Scientist: The target is a phosphopantetheine-binding protein from Bacillales, possibly a single domain of it.
Target sequence: MNINVMDVLLEIIKKYYKQSSDIEINKNTKIKTLKFDSISFIRIIVEIEERLNIQFDDDFLLIEKYEILGDLEKYVLQKLNDSRT
Starting antibody Fv, numbered sequentially along each chain: VH: QVQLQQSGPELVKPGASVKISCKASGYTFTLYTLSWVKQRPGEGPEWIGRIYPLIGHASSTGKFKDKATLTADKSSNTAYIHLSSLTSEDSAVYFCARRLNSYSLAYWGQGTTLTVSS VL: DIQMTQSPASLSASVGEAVTITCRLSENSIRYSAWYQQKQGKSPQLLVYRASNLAEGVPSRFSGSGSGTQFSLKINSLQPEDFGTYYCQHDYGLPWTFGGGTKLEIK

Backbone model:
Amino acid sequence: MNINVMDVLLEIIKKYYKQSSDIEINKNTKIKTLKFDSISFIRIIVEIEERLNIQFDDDFLLIEKYEILGDLEKYVLQKLNDSRT
Amino acid sequence: QVQLQQSGPELVKPGASVKISCKASGYTFTLYTLSWVKQRPGEGPEWIGRIYPLIGHASSTGKFKDKATLTADKSSNTAYIHLSSLTSEDSAVYFCARRLNSYSLAYWGQGTTLTVSS
Amino acid sequence: DIQMTQSPASLSASVGEAVTITCRLSENSIRYSAWYQQKQGKSPQLLVYRASNLAEGVPSRFSGSGSGTQFSLKINSLQPEDFGTYYCQHDYGLPWTFGGGTKLEIK
């Protein structure tokens, strides 16, 4: 588990971020300021799932579950580590 | 109550195509993925793939990539599996199924029997 | 892909006996293991999810457990309705895989 999850998330998110803006996107960025619609957000999740070979719980497909990008990172880290103890 | 109602049995000739439907009710269709499972007589279930109905994105195993196409119609709450270039190896029961609140398949359609016979 | 080896392939037992069915995974990912029961001509029914959680309505004589790359379904005090075919499943990542099945028959 030596993957930098935030780097993966930023790479995927930048594919779908369509605003011309000088805003730095980092772990403290509020997800609502990125203005994704539900379709774009589900596409982002699908890319995360395929890239990292994880599955989101259905409740966590909703953009409202996340306030900042750090929340999404934390959830993805949980899913990556959830299988083995 | 979650219900998955599948279309009726199919008898087709080799080389044909078939489309099996799965109509969902009792939940918000676009908020959950829907899986398709194949089961040949006397064999265990085999997961084909799943679809995200909201965006129409499907992912399937490599074995089924060229055999099965998964689609969804949001207006009718119906998912479909299209099977092409049918052979006797495609004769099976096909199920649609949905996850509980996590990973396991808790809700199953009744199954659709496909018979490919010359 | 996670490979699953289910054993035994068939099992005969009497009502009132206890039985154990086992699956072995090619990787350590027990937390995403499930068990299903299937009656002839019916859809599979979820018994156990996440290795040890009973699905709603499943009798307490069923239990799931696991360690390392092996997980098991135990049925205490078999009842007539417990005869049928049992499948394990692993659903961590894609693709999801099922075991080959265990046919549980009345002795």
Everything here, structures and outcomes alike, is computed rather than measured: binding is predicted from a model's own score for the interface. The first trial makes two substitutions in the third light-chain CDR loop, CDR-L3: light-chain D91->S and light-chain G93->Y. Both old residues use their backbone to hydrogen-bond target Q55. What happens?

Colleague: Predicted affinity increases, plainly though not hugely, so both substitutions carry forward. S91 keeps the backbone hydrogen bond to Q55, while Y93 only grazes target N53, Q55 and S83. Elsewhere, heavy-chain Y103 gains a hydrogen bond to target D57, and the backbone of light-chain Y92 gains one to Q55. Removing a negative charge from a site rich in acidic residues may help, but the trial doesn't separate the two changes.

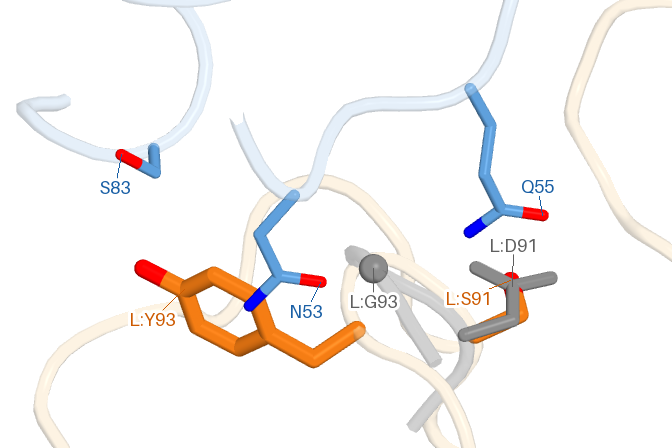
Light-chain G93->Y and D91->S beside target N53, Q55 and S83, with old side chains in gray, new ones in orange and the target's residues in blue. Here and below, any dashes link polar atoms that lie close in one sampled model; some don't hold up in repeat predictions, and the text doesn't count them.

Scientist: On that design, the second trial pairs heavy-chain L54->G, in CDR-H2, with light-chain W96->R, in CDR-L3. L54 packs against target S38, I39 and I42. W96 stacks against Q55 and hydrogen-bonds it. How does the pair do?

Colleague: Predicted affinity falls a long way, and the best design so far stays as it was. The model no longer places the interface reliably, so there are no new contacts to read. Swapping W96's broad aromatic ring for a charged chain may contribute, but the two substitutions can't be told apart here.

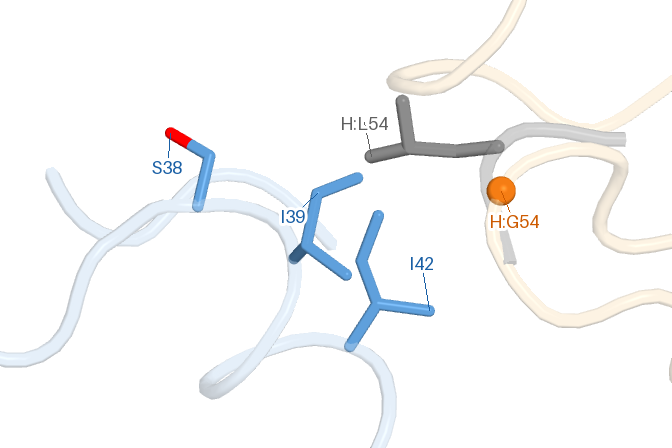
Heavy-chain L54->G beside target S38, I39 and I42.

Scientist: Next, heavy-chain Y52->N in CDR-H2 together with light-chain R31->F in CDR-L1. Y52 packs on target V46 and L61 and hydrogen-bonds E49, while the side chain of R31 hydrogen-bonds the backbone of D82. Does the design tolerate this?

Colleague: The predictions say no: there is a large decrease in predicted affinity, and neither substitution is kept. The new residues have no dependable placement. Asparagine lacks the aromatic surface that Y52 lays against V46 and L61, which is a plausible part of the loss, though R31->F may share in it.

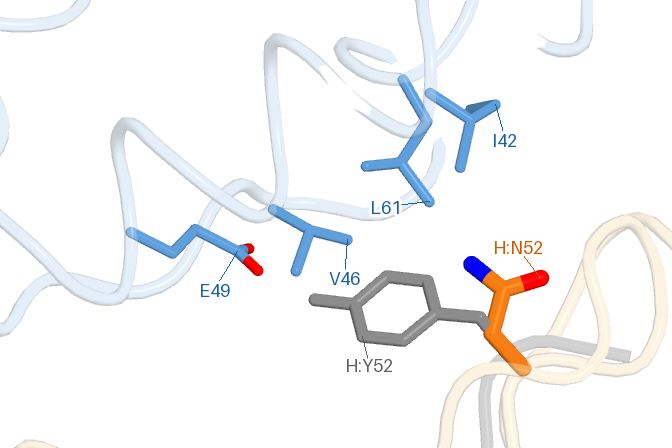
Heavy-chain Y52->N beside target I42, V46, E49 and L61.

Scientist: Then two heavy-chain substitutions, I55->E in CDR-H2 and Y103->R in CDR-H3. I55 sits against target I39, I42 and R43. Y103 packs on Q55, hydrogen-bonds that residue's backbone, and also hydrogen-bonds D57 and K79.

Colleague: Again predicted affinity drops sharply, and the design before it remains the one to beat. No trustworthy contacts emerge for either new side chain. A likely factor is that E55 puts a charge where an oily side chain had met two isoleucines. How much R103 adds is unknown.

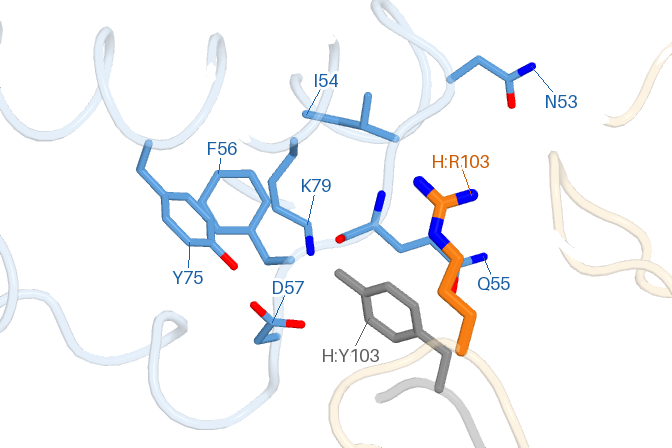
Heavy-chain Y103->R beside target N53, I54, Q55, F56, D57, Y75 and K79.

Scientist: What about heavy-chain R50->H in CDR-H2 with light-chain S29->A in CDR-L1? R50 forms a salt bridge with target E49 and a hydrogen bond to Q55. S29 has only a light contact with S83.

Colleague: Predicted affinity decreases, by a moderate margin this time, so R50 and S29 stay. Neither H50 nor A29 holds a lasting contact with the target, and light-chain Y92 loses its side-chain hydrogen bond to the backbone of K79. Histidine is shorter than arginine and often uncharged, so losing the salt bridge to E49 is a reasonable suspect, with S29->A not excluded.

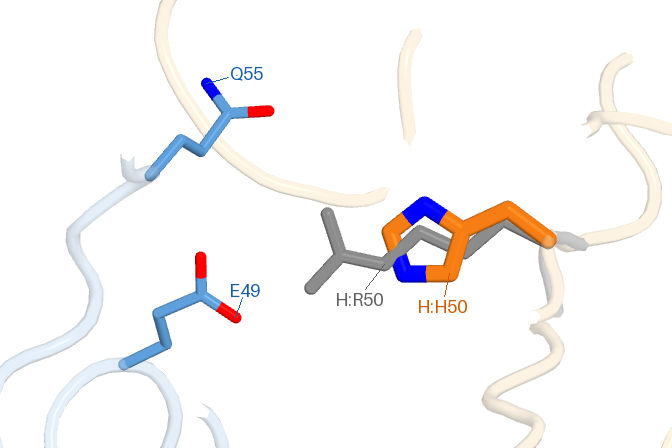
Heavy-chain R50->H beside target E49 and Q55.

Scientist: The next trial reverses the charge at the same position, heavy-chain R50->E, and adds heavy-chain Y52->F. R50 has the contacts just described, to E49 and Q55. Y52 packs on V46 and L61 and hydrogen-bonds E49.

Colleague: The result is a large predicted loss, and the pair is not carried forward. The modelled pose is too uncertain to give new contacts. E50 would bring a negative charge towards target E49, where like charges repel. Phenylalanine also gives up the tyrosine's hydroxyl, so both changes could matter.

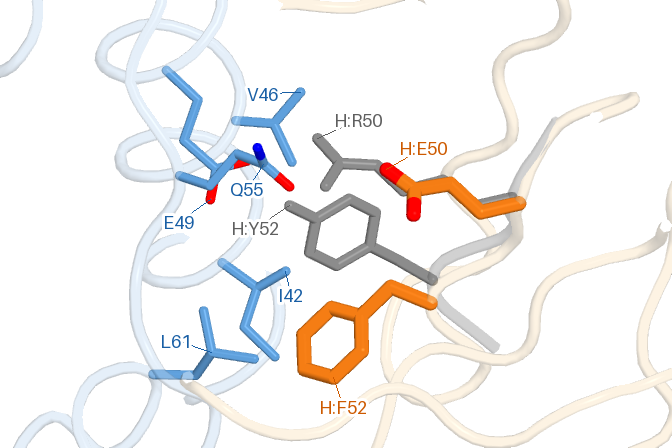
Heavy-chain Y52->F and R50->E, laid onto the earlier design's pose, beside target I42, V46, E49, Q55 and L61.

Scientist: Now a single substitution: heavy-chain I55->W in CDR-H2, replacing the isoleucine that packs on target I39, I42 and R43. Tryptophan is hydrophobic too. Is that enough?

Colleague: It isn't, according to the model. Predicted affinity decreases greatly, and I55 stays. With W55 the complex has no reliable arrangement. Since this change stands alone, the drop belongs to it, and the likeliest reason is size: tryptophan is much bulkier than isoleucine.

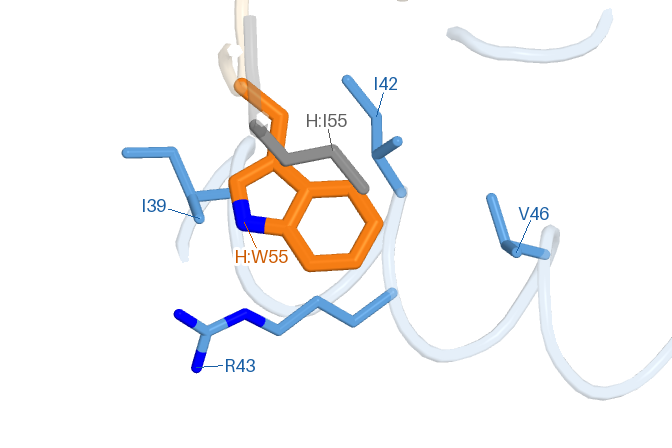
Heavy-chain I55->W beside target I39, I42, R43 and V46.

Scientist: Moving to CDR-H3, heavy-chain R99->Y. The R99 side chain hydrogen-bonds the backbone of target F56 and forms a salt bridge with D58. What does a tyrosine do there?

Colleague: It costs a great deal of predicted affinity, so R99 is retained. Y99's own contacts can't be read with any confidence. Tyrosine can hydrogen-bond, but it carries no positive charge to pair with D58, which probably explains much of the drop.

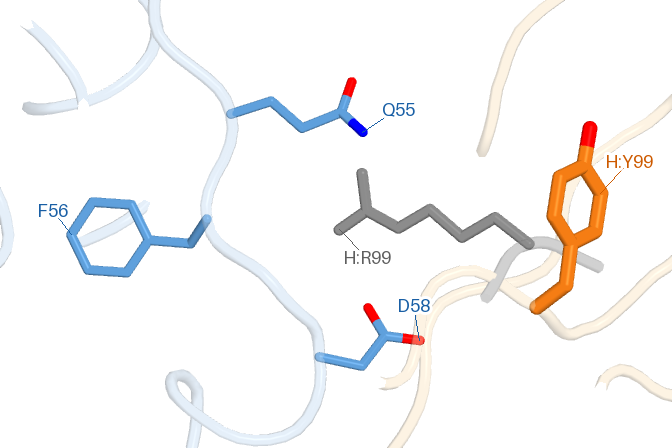
Heavy-chain R99->Y beside target Q55, F56 and D58.

Scientist: Back in CDR-L3, the trial is light-chain Y93->V, changing one of the residues introduced earlier. Y93 just grazes target N53, Q55 and S83.

Colleague: Predicted affinity holds essentially level, and the best design so far keeps Y93. V93 still brushes N53 and Q55 but no longer reaches S83. As neither side chain makes much contact, it is unsurprising that exchanging them changes little.

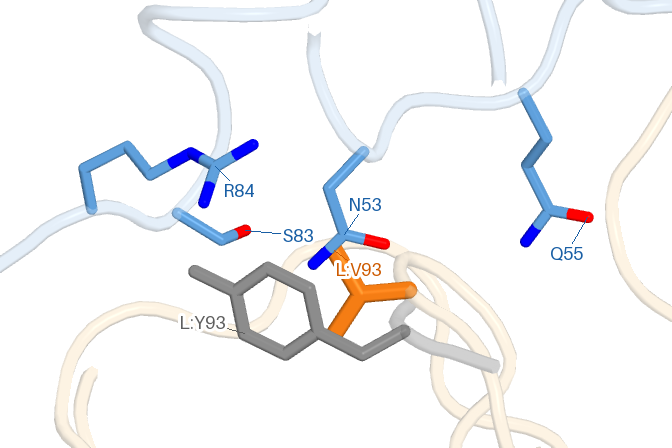
Light-chain Y93->V beside target N53, Q55, S83 and R84.

Scientist: Heavy-chain R99->M tests a long, flexible, uncharged side chain in place of the arginine that reaches the backbone of F56 and the acid of D58. Does length alone serve?

Colleague: Apparently not. The model predicts a steep fall in affinity, and the arginine remains. It also gives no firm position for M99. Methionine can't form a salt bridge with D58, which fits the idea that the charge matters.

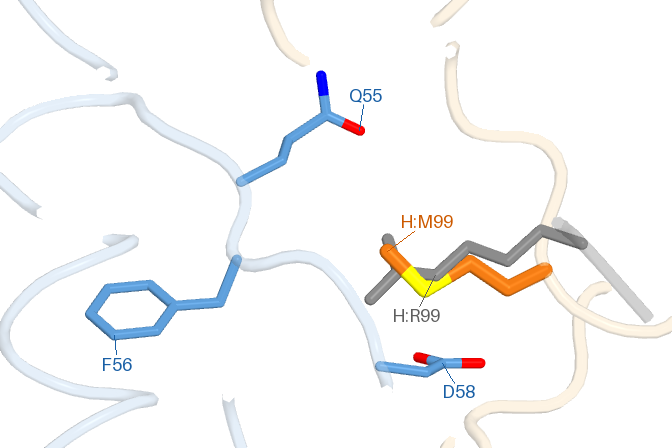
Heavy-chain R99->M beside target Q55, F56 and D58.

Scientist: And heavy-chain R99->S, a small polar residue at that same place, facing F56 and D58?

Colleague: Predicted affinity is once more far lower, and R99 stays put. The serine's contacts are left undefined. It is polar, but short and uncharged, so it can't replace the salt bridge to D58 either.

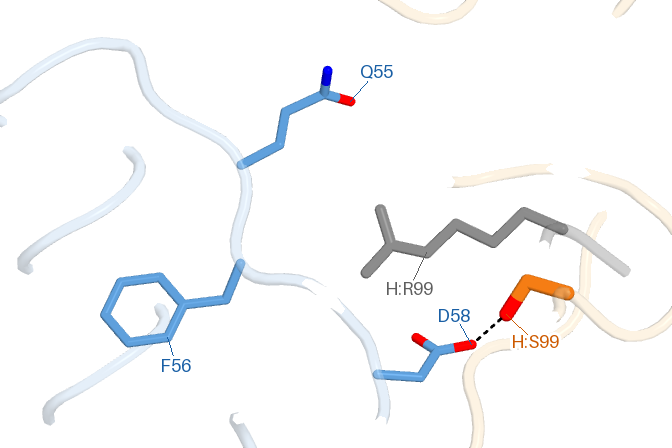
Heavy-chain R99->S beside target Q55, F56 and D58.

Scientist: The next trial is heavy-chain Y103->N in CDR-H3. Y103 packs on target Q55, bonds to its backbone, and hydrogen-bonds D57 and K79. What follows from the change?

Colleague: A large increase in predicted affinity, and N103 joins S91 and Y93 in the best design so far. N103 itself keeps only a hydrogen bond to Q55. Around it, heavy-chain T33 gains hydrogen bonds to D58 through both backbone and side chain, and the side chain of light-chain Y92 gains one to the backbone of L80. Heavy-chain N101 loses its hydrogen bond to the backbone of D58. Perhaps the smaller side chain lets its neighbours settle better, since its own contacts are fewer.

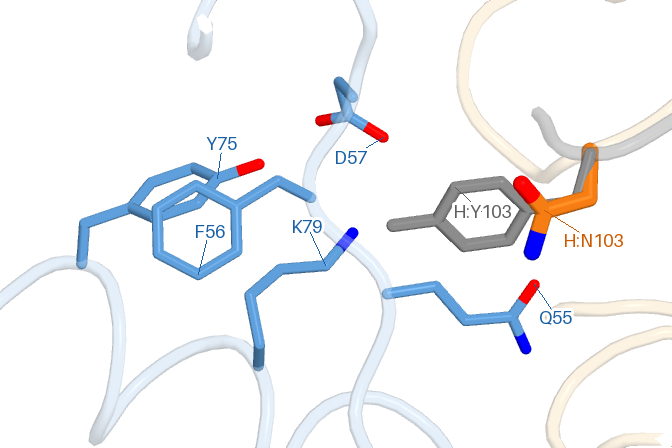
Heavy-chain Y103->N beside target Q55, F56, D57, Y75 and K79.

Scientist: On this new design, light-chain S29->T in CDR-L1 adds a single methyl group. S29 has only a light touch on target S83.

Colleague: Yet predicted affinity decreases greatly, and S29 is kept. The model offers no dependable pose with T29. The contacts don't explain so big an effect from so small a change, so the cause is best left open.

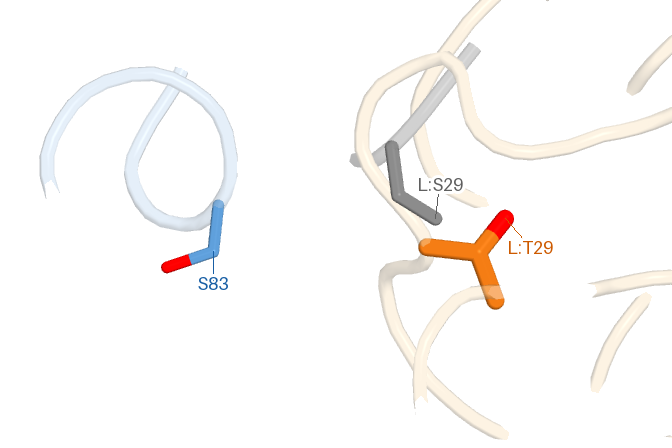
Light-chain S29->T beside target S83.

Scientist: Heavy-chain R50->K keeps the positive charge near target E49 and Q55, which R50 holds by a salt bridge and a hydrogen bond. It comes with light-chain S29->E, beside S83. Where does that leave the design?

Colleague: Weaker, by the model's reckoning: predicted affinity shows a clear but not drastic decrease, and neither change is adopted. K50 only brushes Q55 and has no salt bridge to E49. E29 lightly touches D82 and S83. N103 loses its hydrogen bond to Q55, and Y92 exchanges its bond to the backbone of L80 for one to S83. The lost salt bridge is a likely contributor, but E29 also sets a negative charge near D82.

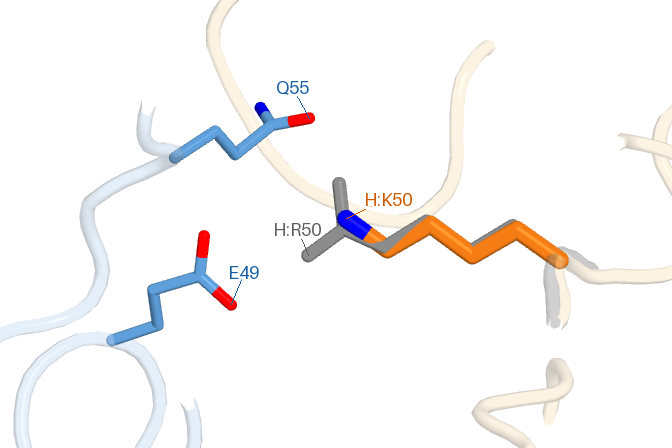
Heavy-chain R50->K beside target E49 and Q55.

Scientist: Heavy-chain L54->S and light-chain R31->L come together next. L54 packs on target S38, I39 and I42. In the present design R31 forms a salt bridge with D82, and it packs on and hydrogen-bonds T85.

Colleague: There is no real change in predicted affinity, so the design stays as it was. S54 has just a faint contact with I39 and I42, and L31 likewise with D82 and T85. The pair seems tolerated despite the thinner contacts. Either those contacts contribute little, or one change offsets the other.

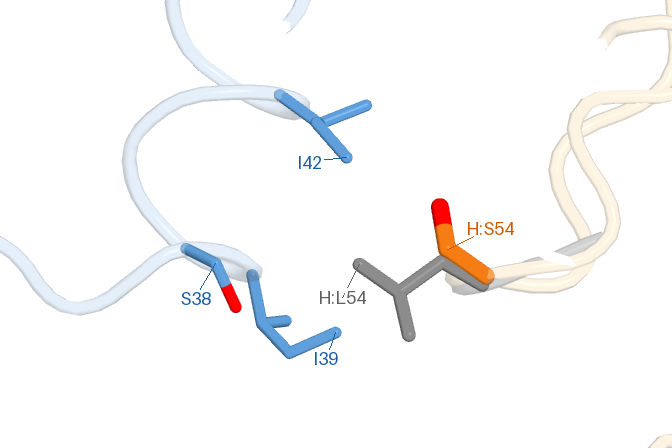
Heavy-chain L54->S beside target S38, I39 and I42.

Scientist: Light-chain S29->R returns to the residue that lightly touches S83, this time with a long, positively charged side chain.

Colleague: Predicted affinity stays about where it was, and S29 is retained. R29 does pack on S83 and hydrogen-bond it, light-chain R50 gains a salt bridge with target D82, and Y93 packs on N53. However, R29 also lies close to target R84, and that repulsion between like charges may cancel the gains.

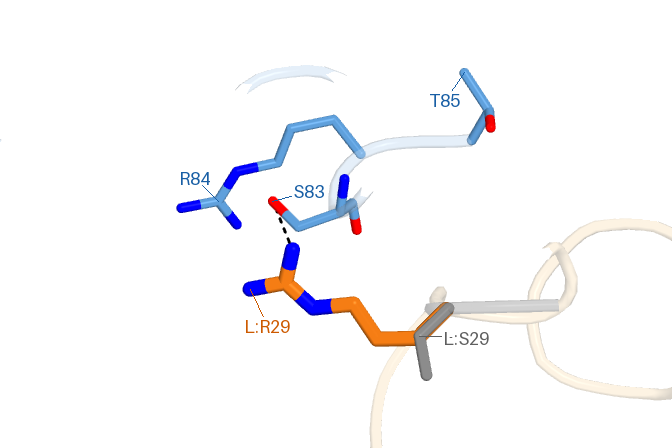
Light-chain S29->R beside target S83, R84 and T85.

Scientist: Heavy-chain I55->W appears again, now in the N103 design and alongside light-chain S29->A. I55 still packs on I39, I42 and R43, and S29 still grazes S83.

Colleague: Predicted affinity decreases sharply, and both original residues stay. No contacts can be assigned with confidence. The bulk of W55 is the natural suspect, given its effect alone in the earlier design, though A29 could add to the loss.

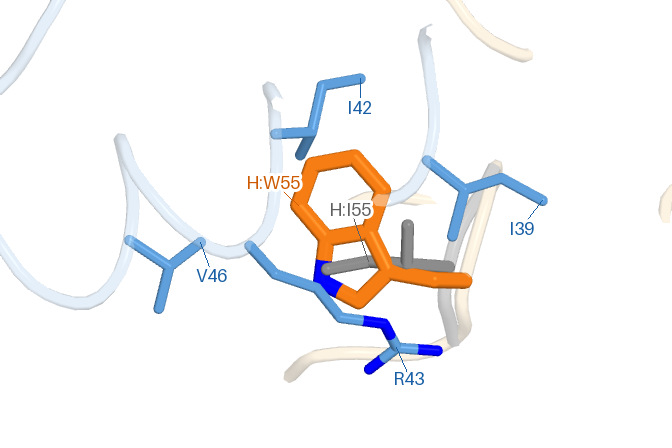
Heavy-chain I55->W, laid onto the earlier design's pose, beside target I39, I42, R43 and V46.

Scientist: Then heavy-chain I55->W with heavy-chain N101->R in CDR-H3. N101 packs on target D57 and hydrogen-bonds D59, while I55 keeps its place against the isoleucines.

Colleague: This too brings a large predicted loss, and nothing is carried forward. The model doesn't settle on a reliable interface. W55 again seems too big for its place, and because R101 is never tried by itself, its own effect stays hidden.

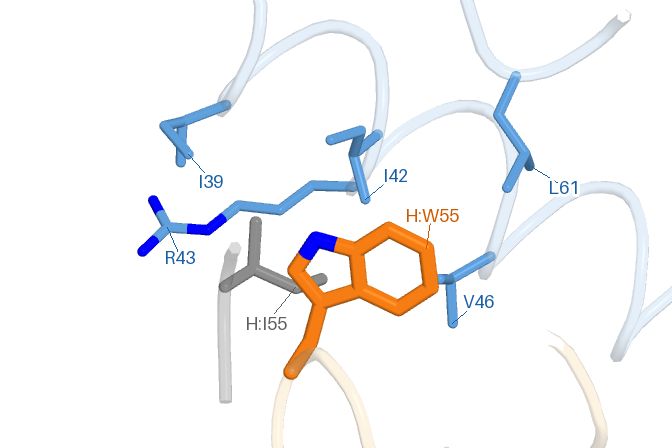
Heavy-chain I55->W beside target I39, I42, R43, V46 and L61.

Scientist: Which design do the trials leave on top?

Colleague: The one with light-chain D91->S, light-chain G93->Y and heavy-chain Y103->N. Its predicted affinity is far above the starting design's, and the model is moderately confident of the interface.
Final design: VH: QVQLQQSGPELVKPGASVKISCKASGYTFTLYTLSWVKQRPGEGPEWIGRIYPLIGHASSTGKFKDKATLTADKSSNTAYIHLSSLTSEDSAVYFCARRLNSNSLAYWGQGTTLTVSS VL: DIQMTQSPASLSASVGEAVTITCRLSENSIRYSAWYQQKQGKSPQLLVYRASNLAEGVPSRFSGSGSGTQFSLKINSLQPEDFGTYYCQHSYYLPWTFGGGTKLEIK

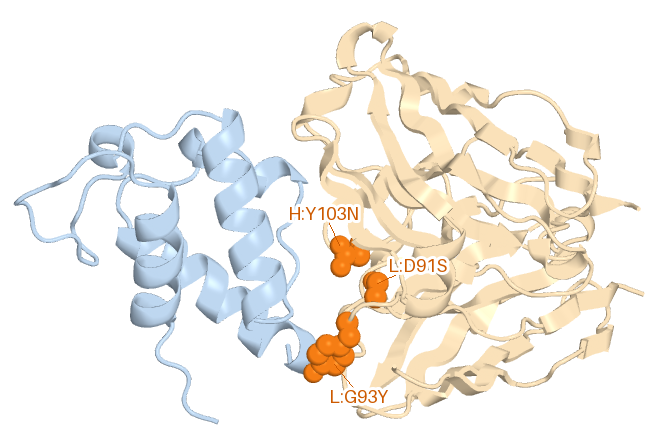
The whole final complex, with the target in pale blue, the binder in pale orange and the side chains that differ from the start as orange spheres.

Scientist: So what does this target want from a binder?

Colleague: Above all, the predictions favor a positive charge at heavy-chain 99, to meet D58: tyrosine, methionine and serine each fail to replace arginine when tried alone. Heavy-chain 55 favors a mid-sized hydrophobic residue against I39 and I42. Tryptophan is costly there even alone, and glutamate does badly in a pair.

Heavy-chain 103 favors a small polar residue, asparagine, over tyrosine. Arginine there was only tried beside I55->E, so its own effect is unknown. Heavy-chain 50 appears to want arginine, for E49 and Q55. Histidine, lysine and glutamate all come with losses, but always with a second substitution. The same doubt covers heavy-chain Y52, whose aromatic ring and hydroxyl both look worth keeping, and light-chain W96.

Some positions are more forgiving. Light-chain 93 accepts tyrosine or valine, and light-chain S91 holds Q55 through its backbone. Heavy-chain L54->S with light-chain R31->L is tolerated as a pair, whereas L54->G and R31->F each appear in pairs that do badly. Light-chain 29 calls for care: arginine is neutral, threonine is costly, and the contacts don't say why.

What to avoid, then, is losing the arginine that meets D58, crowding the isoleucines with a bulky ring, and placing negative charge against the target's acidic residues, though that last point rests on paired changes.